The target is Velvet factor from Apiospora kogelbergensis.

Target sequence: MSDEVRMYVEIQPPAVAQVGQPLRPRLTVSLDGSAAPAFIAAYLMDLDGEPSTQLQGGTDAASPMPYEATEDGASTLPRQFTVFRSLSILAAGKYRLFVDAQAYDADAQMYYRVASVTTDIIDVRNREVAATKPTPAQKALLKDLQYAGFF

Starting minibinder: MSELLLLVTDEQFQEIINELQRKFQKEFDAAEKIEDPEVRRELQNILYDEMAKEFVEAMQELQQQ

In silico complex, binder last:
């Protein structure tokens, strides 16, 4: 359907991360279509799908910034971006992030899911890990988003 | 998204979201009135972090039933 909304992971979290350290590169997602999410949030799950409270900063993307995050009008598709600025995972283990976008139906006075996505696996370790470098395309995207004020 | 093995149904997920959003409604309304966008964003992020934690706890509680 032409009005169906999908979420894409534009920049995956790092494959390997250190407990308590901000995830770099920053998880970046986008929505296609004319969706107007009220918030976007990330939730931590182990590989069996068990939810965990050992996540910090998963809700910065819940701000209305994704509505204002569409880059200049030269885009062939309207896209709304969200950057998770300060995610960190507080326990060692292997996880995925579940990212969920919710909109508000004022008539029904209820939130409803617009789109969701699950990230690649993050192997979180207690010891120091080498920084994961974004690809040139990801670096360019992050530069544009930083200039626009997303982080 | 069918590959995601959350321990709750999509319906349960949505019920928890809506319950928590109603619980925090007054705080979100107050935060929305803040004119400084950086302060507004910071407060909104704190509120969403609290909700996300309660959301996970609610999902975990359903697992014990």
């Amino acid at each position: 359907m032409s009005d169906e909304v999908r979420m894409y992971v534009e920049i995956q979290p790092p494959a390997v991360a250190q407990v308590g350290q901000p995830l770099r590169p920053r998880l970046t997602v986008s929505l296609d279509g004319s969706a107007a999410p009220a918030f976007i949030a990330a939730y931590l799950m182990d590989l069996d799908g068990e939810p965990s409270t050992q996540l910090q900063g998963g809700t910065d993307a819940a701000s209305p910034m994704p509505y204002e995050a569409t880059e200049d009008g030269a885009s062939t598709l309207p896209r709304q971006f969200t950057v998770f600025r300060s995610l960190s995972i507080l326990a060692a283990g292997k996880y995925r992030l579940f990212v969920d976008a919710q909109a508000y139906d004022a008539d029904a006075q209820m939130y409803y899911r617009v789109a969701s996505v699950t990230t690649d696996i993050i192997d979180v370790r207690n010891r120091e890990v080498a920084a994961t470098k974004p690809t040139p395309a990801q670096k360019a995207l992050l530069k544009d988003l930083q200039y626009a004020g997303f982080f | 998204m069918s590959e995601l093995l959350l321990l709750v149904t999509d319906e349960q997920f949505q019920e928890i979201i809506n319950e928590l959003q109603r619980k925090f409604q007054k705080e979100f309304d107050a935060a929305e009135k803040i004119e400084d966008p950086e302060v507004r964003r910071e407060l909104q992020n704190i509120l969403y972090d609290e909700m996300a934690k309660e959301f996970v706890e609610a999902m975990q509680e359903l697992q014990q039933q």

All structures and effects described here come from computational prediction, and none has been confirmed by experiment.

## Variant 1: L5V

Binder L5, in the N-terminal loop, only grazes target G49. After L5V, the predicted affinity for the target is higher, and this variant becomes the working design. V5 lies loosely near target D48 and G49, while binder L4 gains contact with target T118. The shorter side chain may help the loop settle.

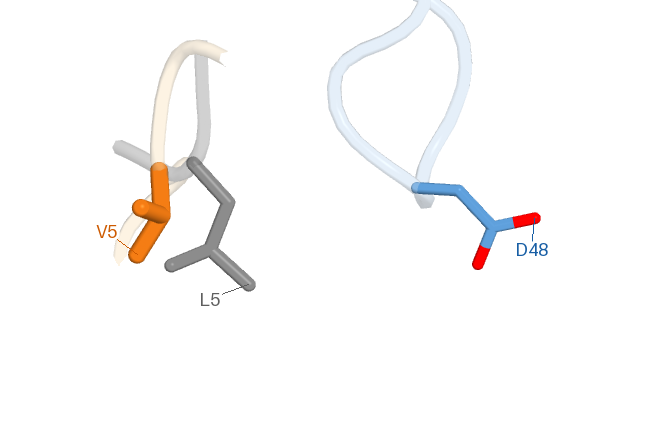
L5V beside target D48, with the old side chain gray, the new one orange and target residues blue. These views use one predicted model apiece and draw its polar contacts as dashes; a bond that most other predictions lack is treated as absent in the text.

## Variant 2: Y48F, D49S, A52I, Q63K

In binder helix 2, Y48 rests on target F39, T59 and A61, and D49 hydrogen-bonds to the target G57 backbone. Binder A52 barely reaches target Y43, and Q63 skims target E50 and P51. The substitutions seem to enhance predicted affinity, and all are kept.

F48 sits against target A41, G58 and T59, while S49 has no lasting contact. I52 packs against target Y43 and T53, and K63 forms a salt bridge with target E50. Added nonpolar bulk and the charge pair are plausible contributors, though their effects cannot be separated.

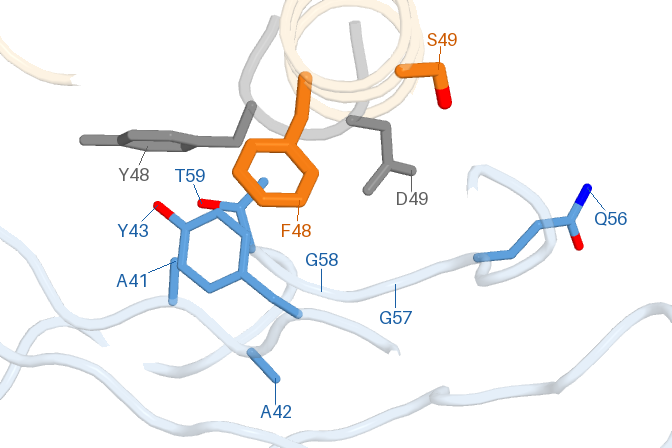
Y48F and D49S near target A41, Y43, G57, G58 and T59.

## Variant 3: L6Y, N18K, Q21M, K53M

Binder L6 lies on target M45 and F98. In helix 1, N18 contacts target M110 and Y111 and hydrogen-bonds to the Y111 backbone, while Q21 rests on target F39 and Y111. Binder K53 brushes target T53. Due to these substitutions, the modelled interaction is severely undermined, and they are dropped. The variant cannot be placed reliably on the target. Crowding at position 6 or loss of the N18 hydrogen bond could be responsible.

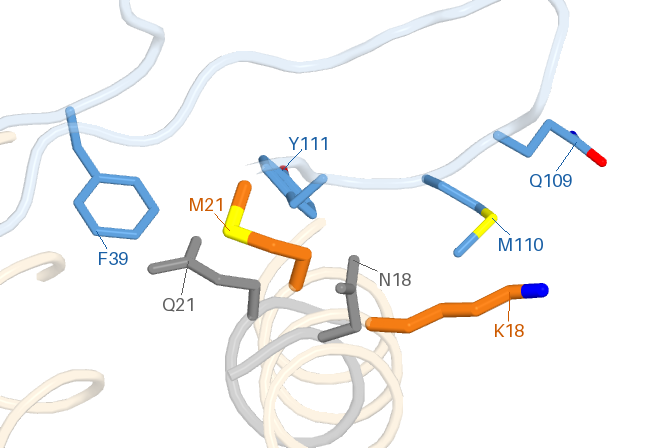
N18K and Q21M near target F39, Q109, M110 and Y111.

## Variant 4: V39K

Binder V39, in helix 2, has no lasting contact with the target. The predicted verdict on V39K is neutral, and the working design keeps valine. Lysine finds no partner either, which probably explains the indifference.

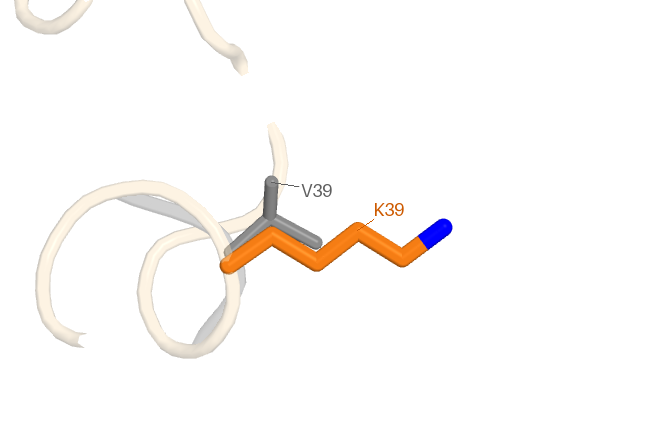
V39K, with no target residue close enough to draw.

## Variant 5: Q21E, R22I, R41E, V56D

Binder Q21 leans on target F39 and Y111, and R22 grazes target Q109. Binder R41 pairs with target D60 but also lies against the like-charged target R85. Binder V56 covers target P51, S52 and T53. After these substitutions, the predicted affinity is much lower, and the variant is discarded.

No dependable binding geometry emerges. E41 would face the acidic target D60, while E21 and D56 would put charges into packed sites, so several causes are possible.

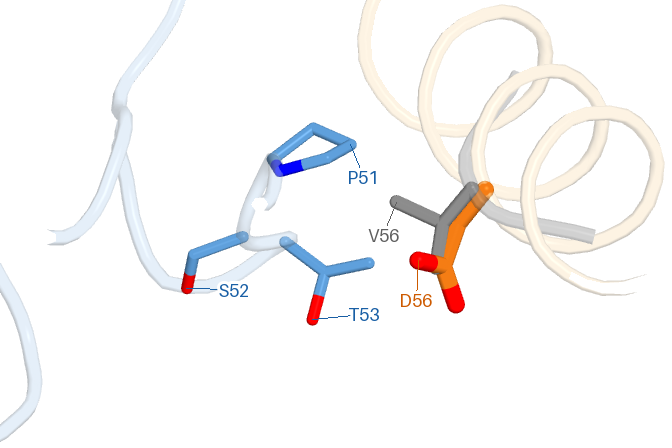
V56D near target P51, S52 and T53, with the variant laid onto the earlier design's pose.

## Variant 6: F55H

Binder F55, in helix 2, rests on target P51. F55H seems to leave predicted affinity intact and is not adopted. H55 packs against target Y43 and hydrogen-bonds to it. The binder shifts, bringing its V5 onto target F98 and its L6 onto Y43 and P51, while its F48 leaves target A41. These changes may roughly cancel.

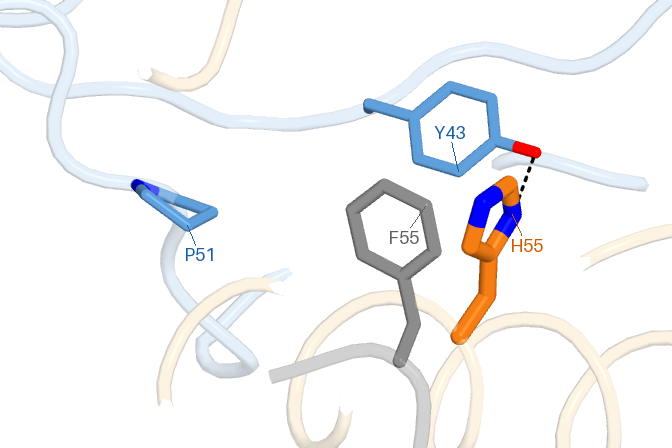
F55H beside target Y43 and P51.

## Variant 7: Q21G, R41K, N45T

Binder Q21 contacts target F39 and Y111, R41 lies by target D60 and R85, and N45 skims target G57, T59 and D60. Due to these substitutions, the modelled interaction is reinforced, and all enter the working design.

K41 keeps the salt bridge to target D60, contacts A61 and S63, and no longer crowds R85. T45 hydrogen-bonds to the target A61 backbone. G21 barely reaches target Y111, which now meets binder I17 and F48, and F48 also moves onto target A38. Less repulsion, the new hydrogen bond and room around Y111 may each help.

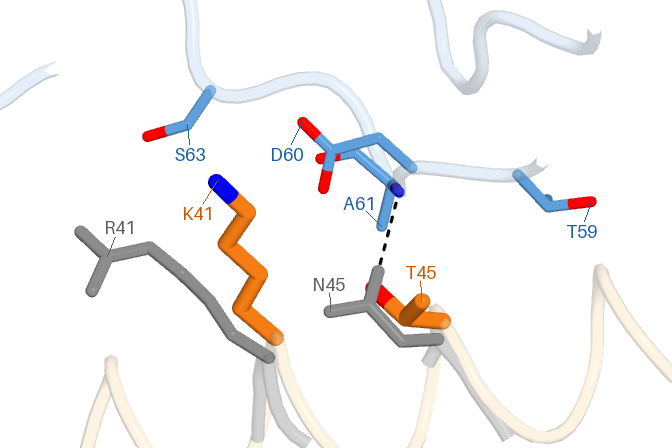
R41K and N45T near target T59, D60, A61 and S63, with the old binder laid onto the new pose.

## Variant 8: F13Y

Binder F13, in helix 1, nestles against target Y43, F98 and D100. The computed verdict on F13Y is a loss, so phenylalanine stays. Y13 hydrogen-bonds to target Y43 and D100 and reaches R113, but no longer packs on F98. The new bonds may not repay the lost aromatic contact and the cost of removing water from the hydroxyl.

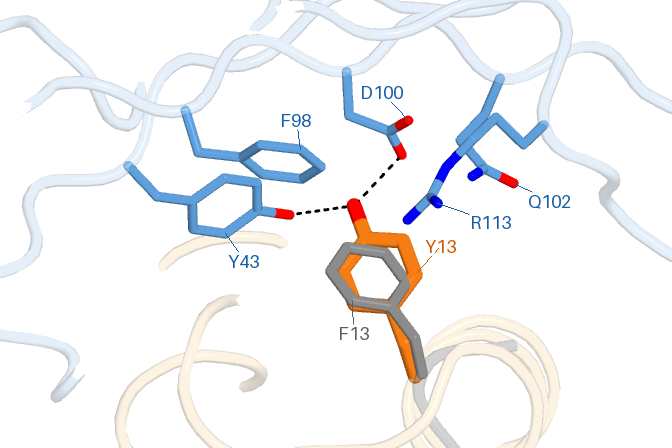
F13Y among target Y43, F98, D100, Q102 and R113.

## Variant 9: D10F, F13M, F48V, V56I

Binder D10 forms a salt bridge with target R113, and F13 occupies the site by target Y43, F98 and D100. Binder F48 spans target A38, F39, A61 and Y111, while V56 touches target Y43 and P51 through T53. After these substitutions, the predicted affinity is far lower, and none is kept.

F10 lies on target F98 and R113 without the charge pair, and M13 only grazes them. V48 retains just target F39, and I56 keeps Y43 and T53. Removing the salt bridge and both well-seated rings probably outweighs the new packing.

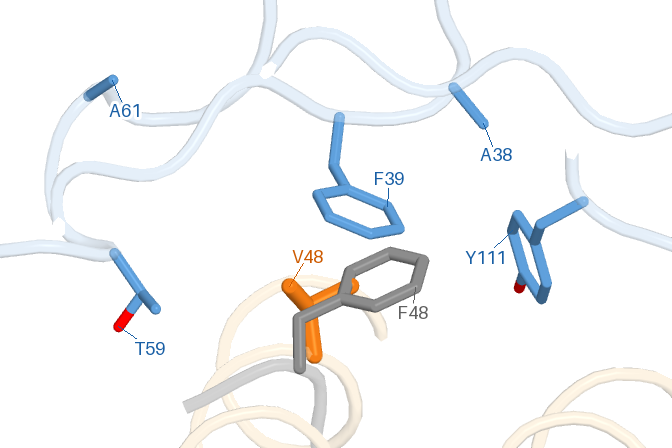
F48V among target A38, F39, T59, A61 and Y111.

## Variant 10: Q14E, N18Y, G21S, Q25E

Along binder helix 1, Q14 hydrogen-bonds to target Q102, and both Q14 and N18 bond to the target Y111 backbone. Binder G21 and Q25 skim target Y111 and Y104, respectively. The substitutions seem to diminish predicted affinity sharply and are dropped. The binder's position becomes too uncertain to read contacts. Replacing both amides may break their backbone pairing, since glutamate cannot normally donate a hydrogen bond and tyrosine is much bulkier than asparagine.

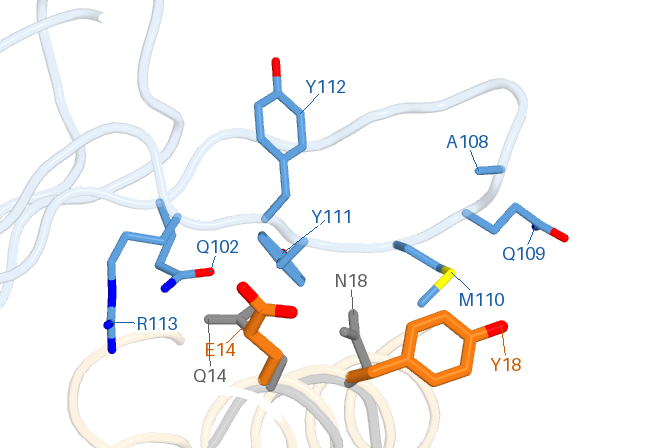
Q14E and N18Y near target Q102, M110, Y111 and R113, with the variant laid onto the earlier design's pose.

## Variant 11: Q60I

Binder Q60, late in helix 2, hydrogen-bonds to the target P51 backbone. Due to Q60I, the modelled interaction is reinforced, and the substitution is carried forward. I60 packs against P51, while binder V56 loses target S52. Covering the nonpolar proline ring appears more useful than a hydrogen bond that may compete with water.

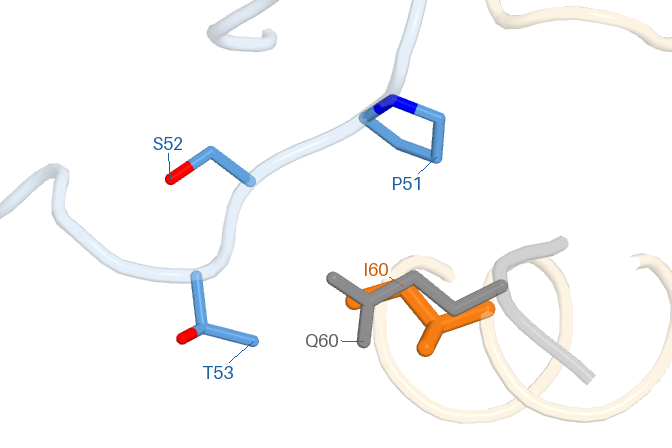
Q60I beside target P51, S52 and T53.

## Variant 12: F13I, K41F, E57R

Binder F13 sits on target Y43, F98 and D100. In the current model, binder K41 only brushes target S63 and M65, and E57 brushes target T53. The predicted verdict on the set is a large loss, leaving the working design unchanged.

I13 barely reaches target D100 and R113, F41 lies on target S63, and R57 finds no partner. Binder V5 and L6 also lose packing. An underfilled site at position 13 is a likely contributor, though it is not isolated here.

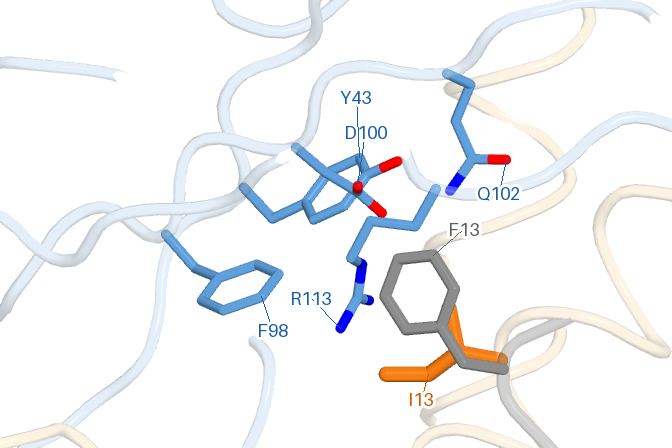
F13I among target Y43, F98, D100, Q102 and R113.

## Variant 13: I17V, G21L, Q25L, I52L

Binder I17 rests on target Y111, with G21 and Q25 loosely near target Y111 and Y104. Binder I52 covers target F39, A41 and Y43. After these substitutions, the predicted affinity is much lower, and the variant is set aside.

V17 makes only glancing contacts, L25 has no steady partner, and L52 trades target F39 for T59. L21 settles on target F39 and Y111, while binder F48 loses target A38 and Y111 and binder M51 loses F39. Leucine at 21 may displace these neighbors.

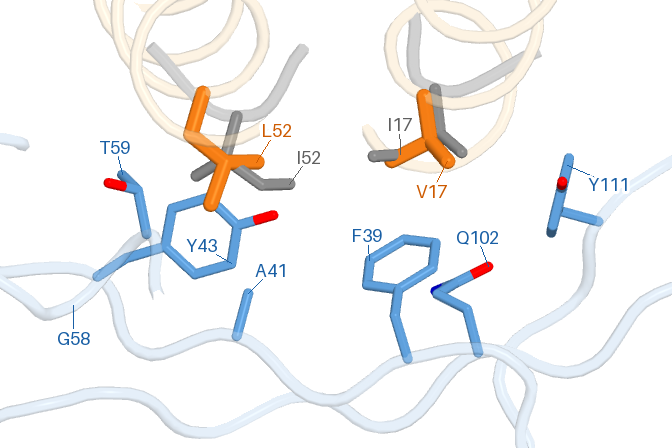
I52L and I17V near target F39, A41, Y43, T59, Q102 and Y111.

## Variant 14: F13K, I17N, M51I, I60M

Binder F13 contacts target Y43, F98 and D100, while binder I17, M51 and I60 lie on target Y111, F39 and P51, respectively. The substitutions seem to diminish predicted affinity greatly and are not kept. No reliable arrangement of the complex emerges. Polar side chains at 13 and 17 would plausibly disrupt packing against the target's aromatic rings.

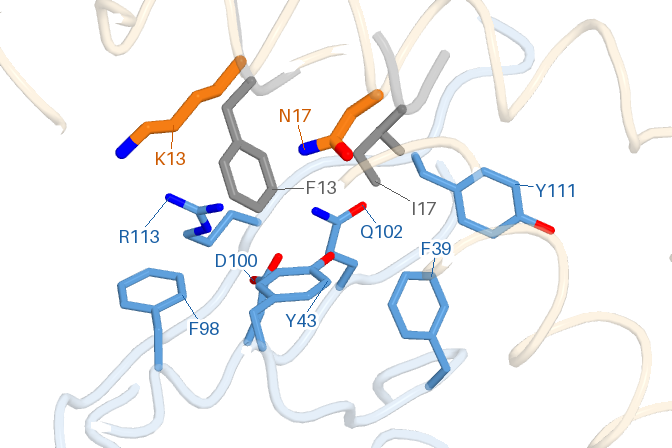
F13K and I17N near target F39, Y43, F98, D100 and Y111.

## Variant 15: V5I

Binder V5 now rests on target F98. With V5I, the modelled interaction is essentially undisturbed, and the working design retains valine. I5 makes the same contact, so its extra carbon apparently adds little.

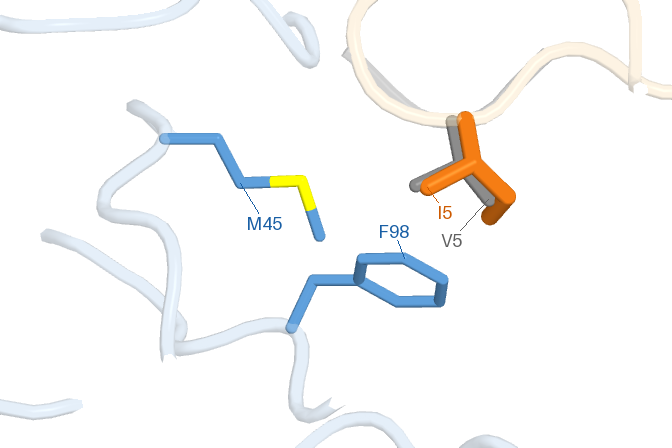
V5I beside target M45 and F98.

## Variant 16: S2N, I34L, Q44L, F55H

Binder S2 and I34, in loops, and Q44, in helix 2, have no lasting target contacts. Binder F55 now lies on target Y43. The computed verdict on these substitutions is a gain, and all are carried forward.

N2 and L34 remain unengaged, L44 grazes target A61, and H55 adds a hydrogen bond to target Y43. Binder F13, I17 and M59 gain contact with target R113, Q102 and Y43, respectively. F55H alone was neutral earlier, so the gain may depend on its companions or on the changed background.

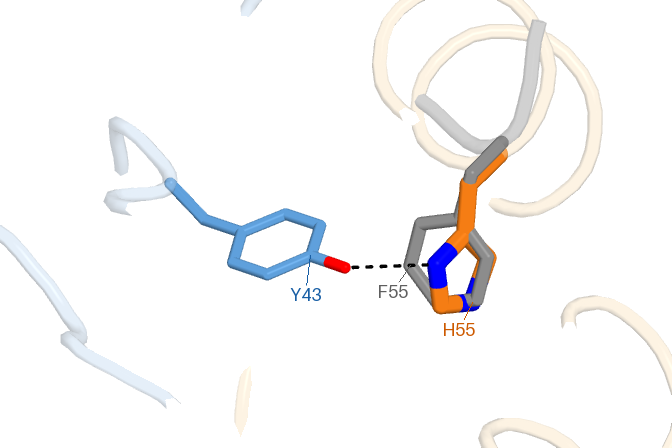
F55H beside target Y43.

## Variant 17: V5L, L6V, N18D, F48W

Binder V5 touches target F98, and L6 covers target Y43, M45 and P51. Binder N18 meets target M110 and the Y111 backbone, while F48 spans target A38, F39, A61 and Y111. After these substitutions, the predicted affinity is lower, and they are dropped.

L5 adds target M45 and D18 preserves the old contacts, but V6 packs only on target G49. W48 loses target A61 and Y111, and binder T45 loses its hydrogen bond to A61. Valine may be too short at 6, and tryptophan too large at 48.

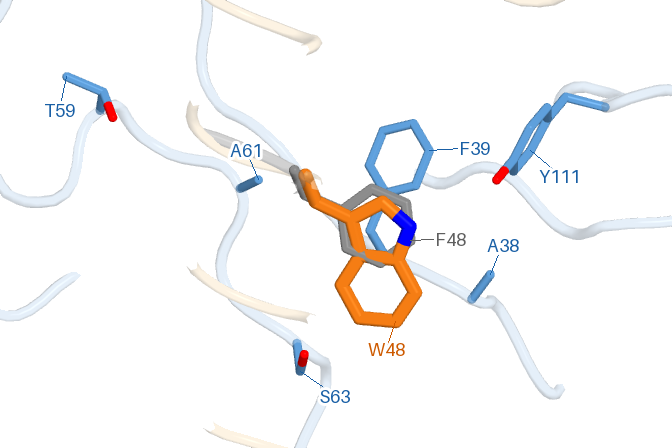
F48W among target A38, F39, T59, A61, S63 and Y111.

## Variant 18: V5I, I17L, F28L, E38V

Binder V5 rests on target F98, and I17 on target Q102 and Y111. Binder F28 grazes target Y111, and E38 has no steady partner. The substitutions seem to enhance predicted affinity, and all are kept.

L17 packs on target F39 and Q102, while contacts at 5, 28 and 38 are unchanged. Binder N18 regains packing on target Y111, K41 hydrogen-bonds to the target A61 backbone, and binder M51 leaves F39. Repacking around L17 is a plausible cause, but it is not tested alone.

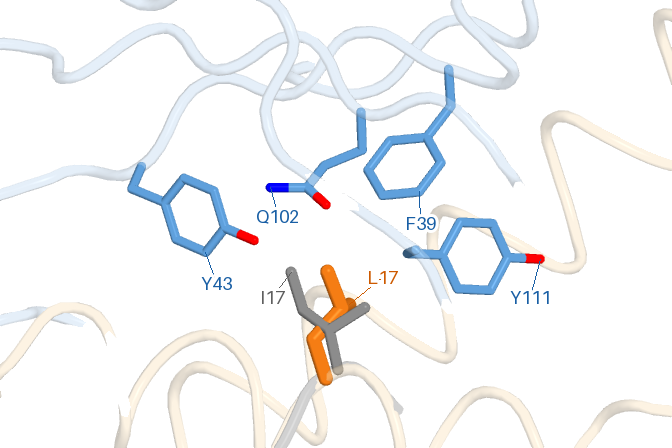
I17L among target F39, Y43, Q102 and Y111.

## What the predictions favor

Variant 18 is the best design overall, with a confidently modelled interface and far better predicted binding than the starting minibinder.

Final sequence: MNELILLVTDEQFQEILNELGRKFQKELDAAEKLEDPVVRKELLTILFSEMIKEHVEAMIELKQQ

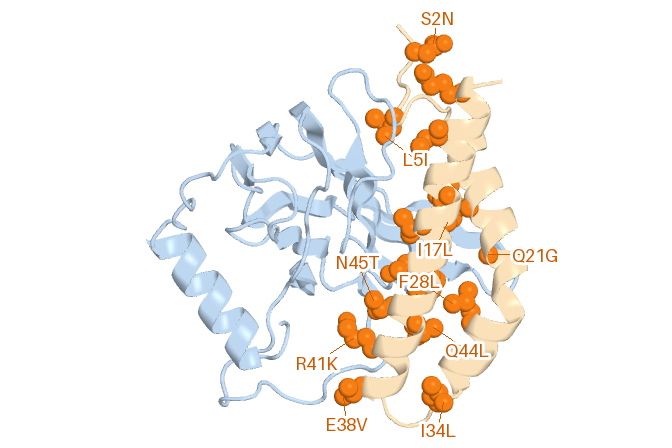
The final complex, with the target pale blue, the binder pale orange and side chains that differ from the start as orange spheres.

The predictions favor nonpolar packing on target F39, Y43, F98 and Y111, using binder phenylalanines at 13 and 48, leucines at 6 and 17, and isoleucine at 52. Valine or isoleucine suits binder position 5. Binder V56, M59 and I60 extend the cover across target T53, Y43 and P51, and position 55 accepts phenylalanine or histidine.

Around this core, binder D10, K41 and K63 pair with target R113, D60 and E50. Binder Q14 and N18 hydrogen-bond to the target Y111 backbone, and T45 to the A61 backbone. Glycine at binder position 21 appears to leave useful room.

The clearest substitution to avoid is tyrosine at 13, which is predicted to weaken binding despite adding hydrogen bonds. Combined substitutions also argue, less directly, against nonaromatic residues at 13, valine or tryptophan at 48, renewed bulk at 21, polar or charged groups at 17 and 56, and replacing both amides at 14 and 18.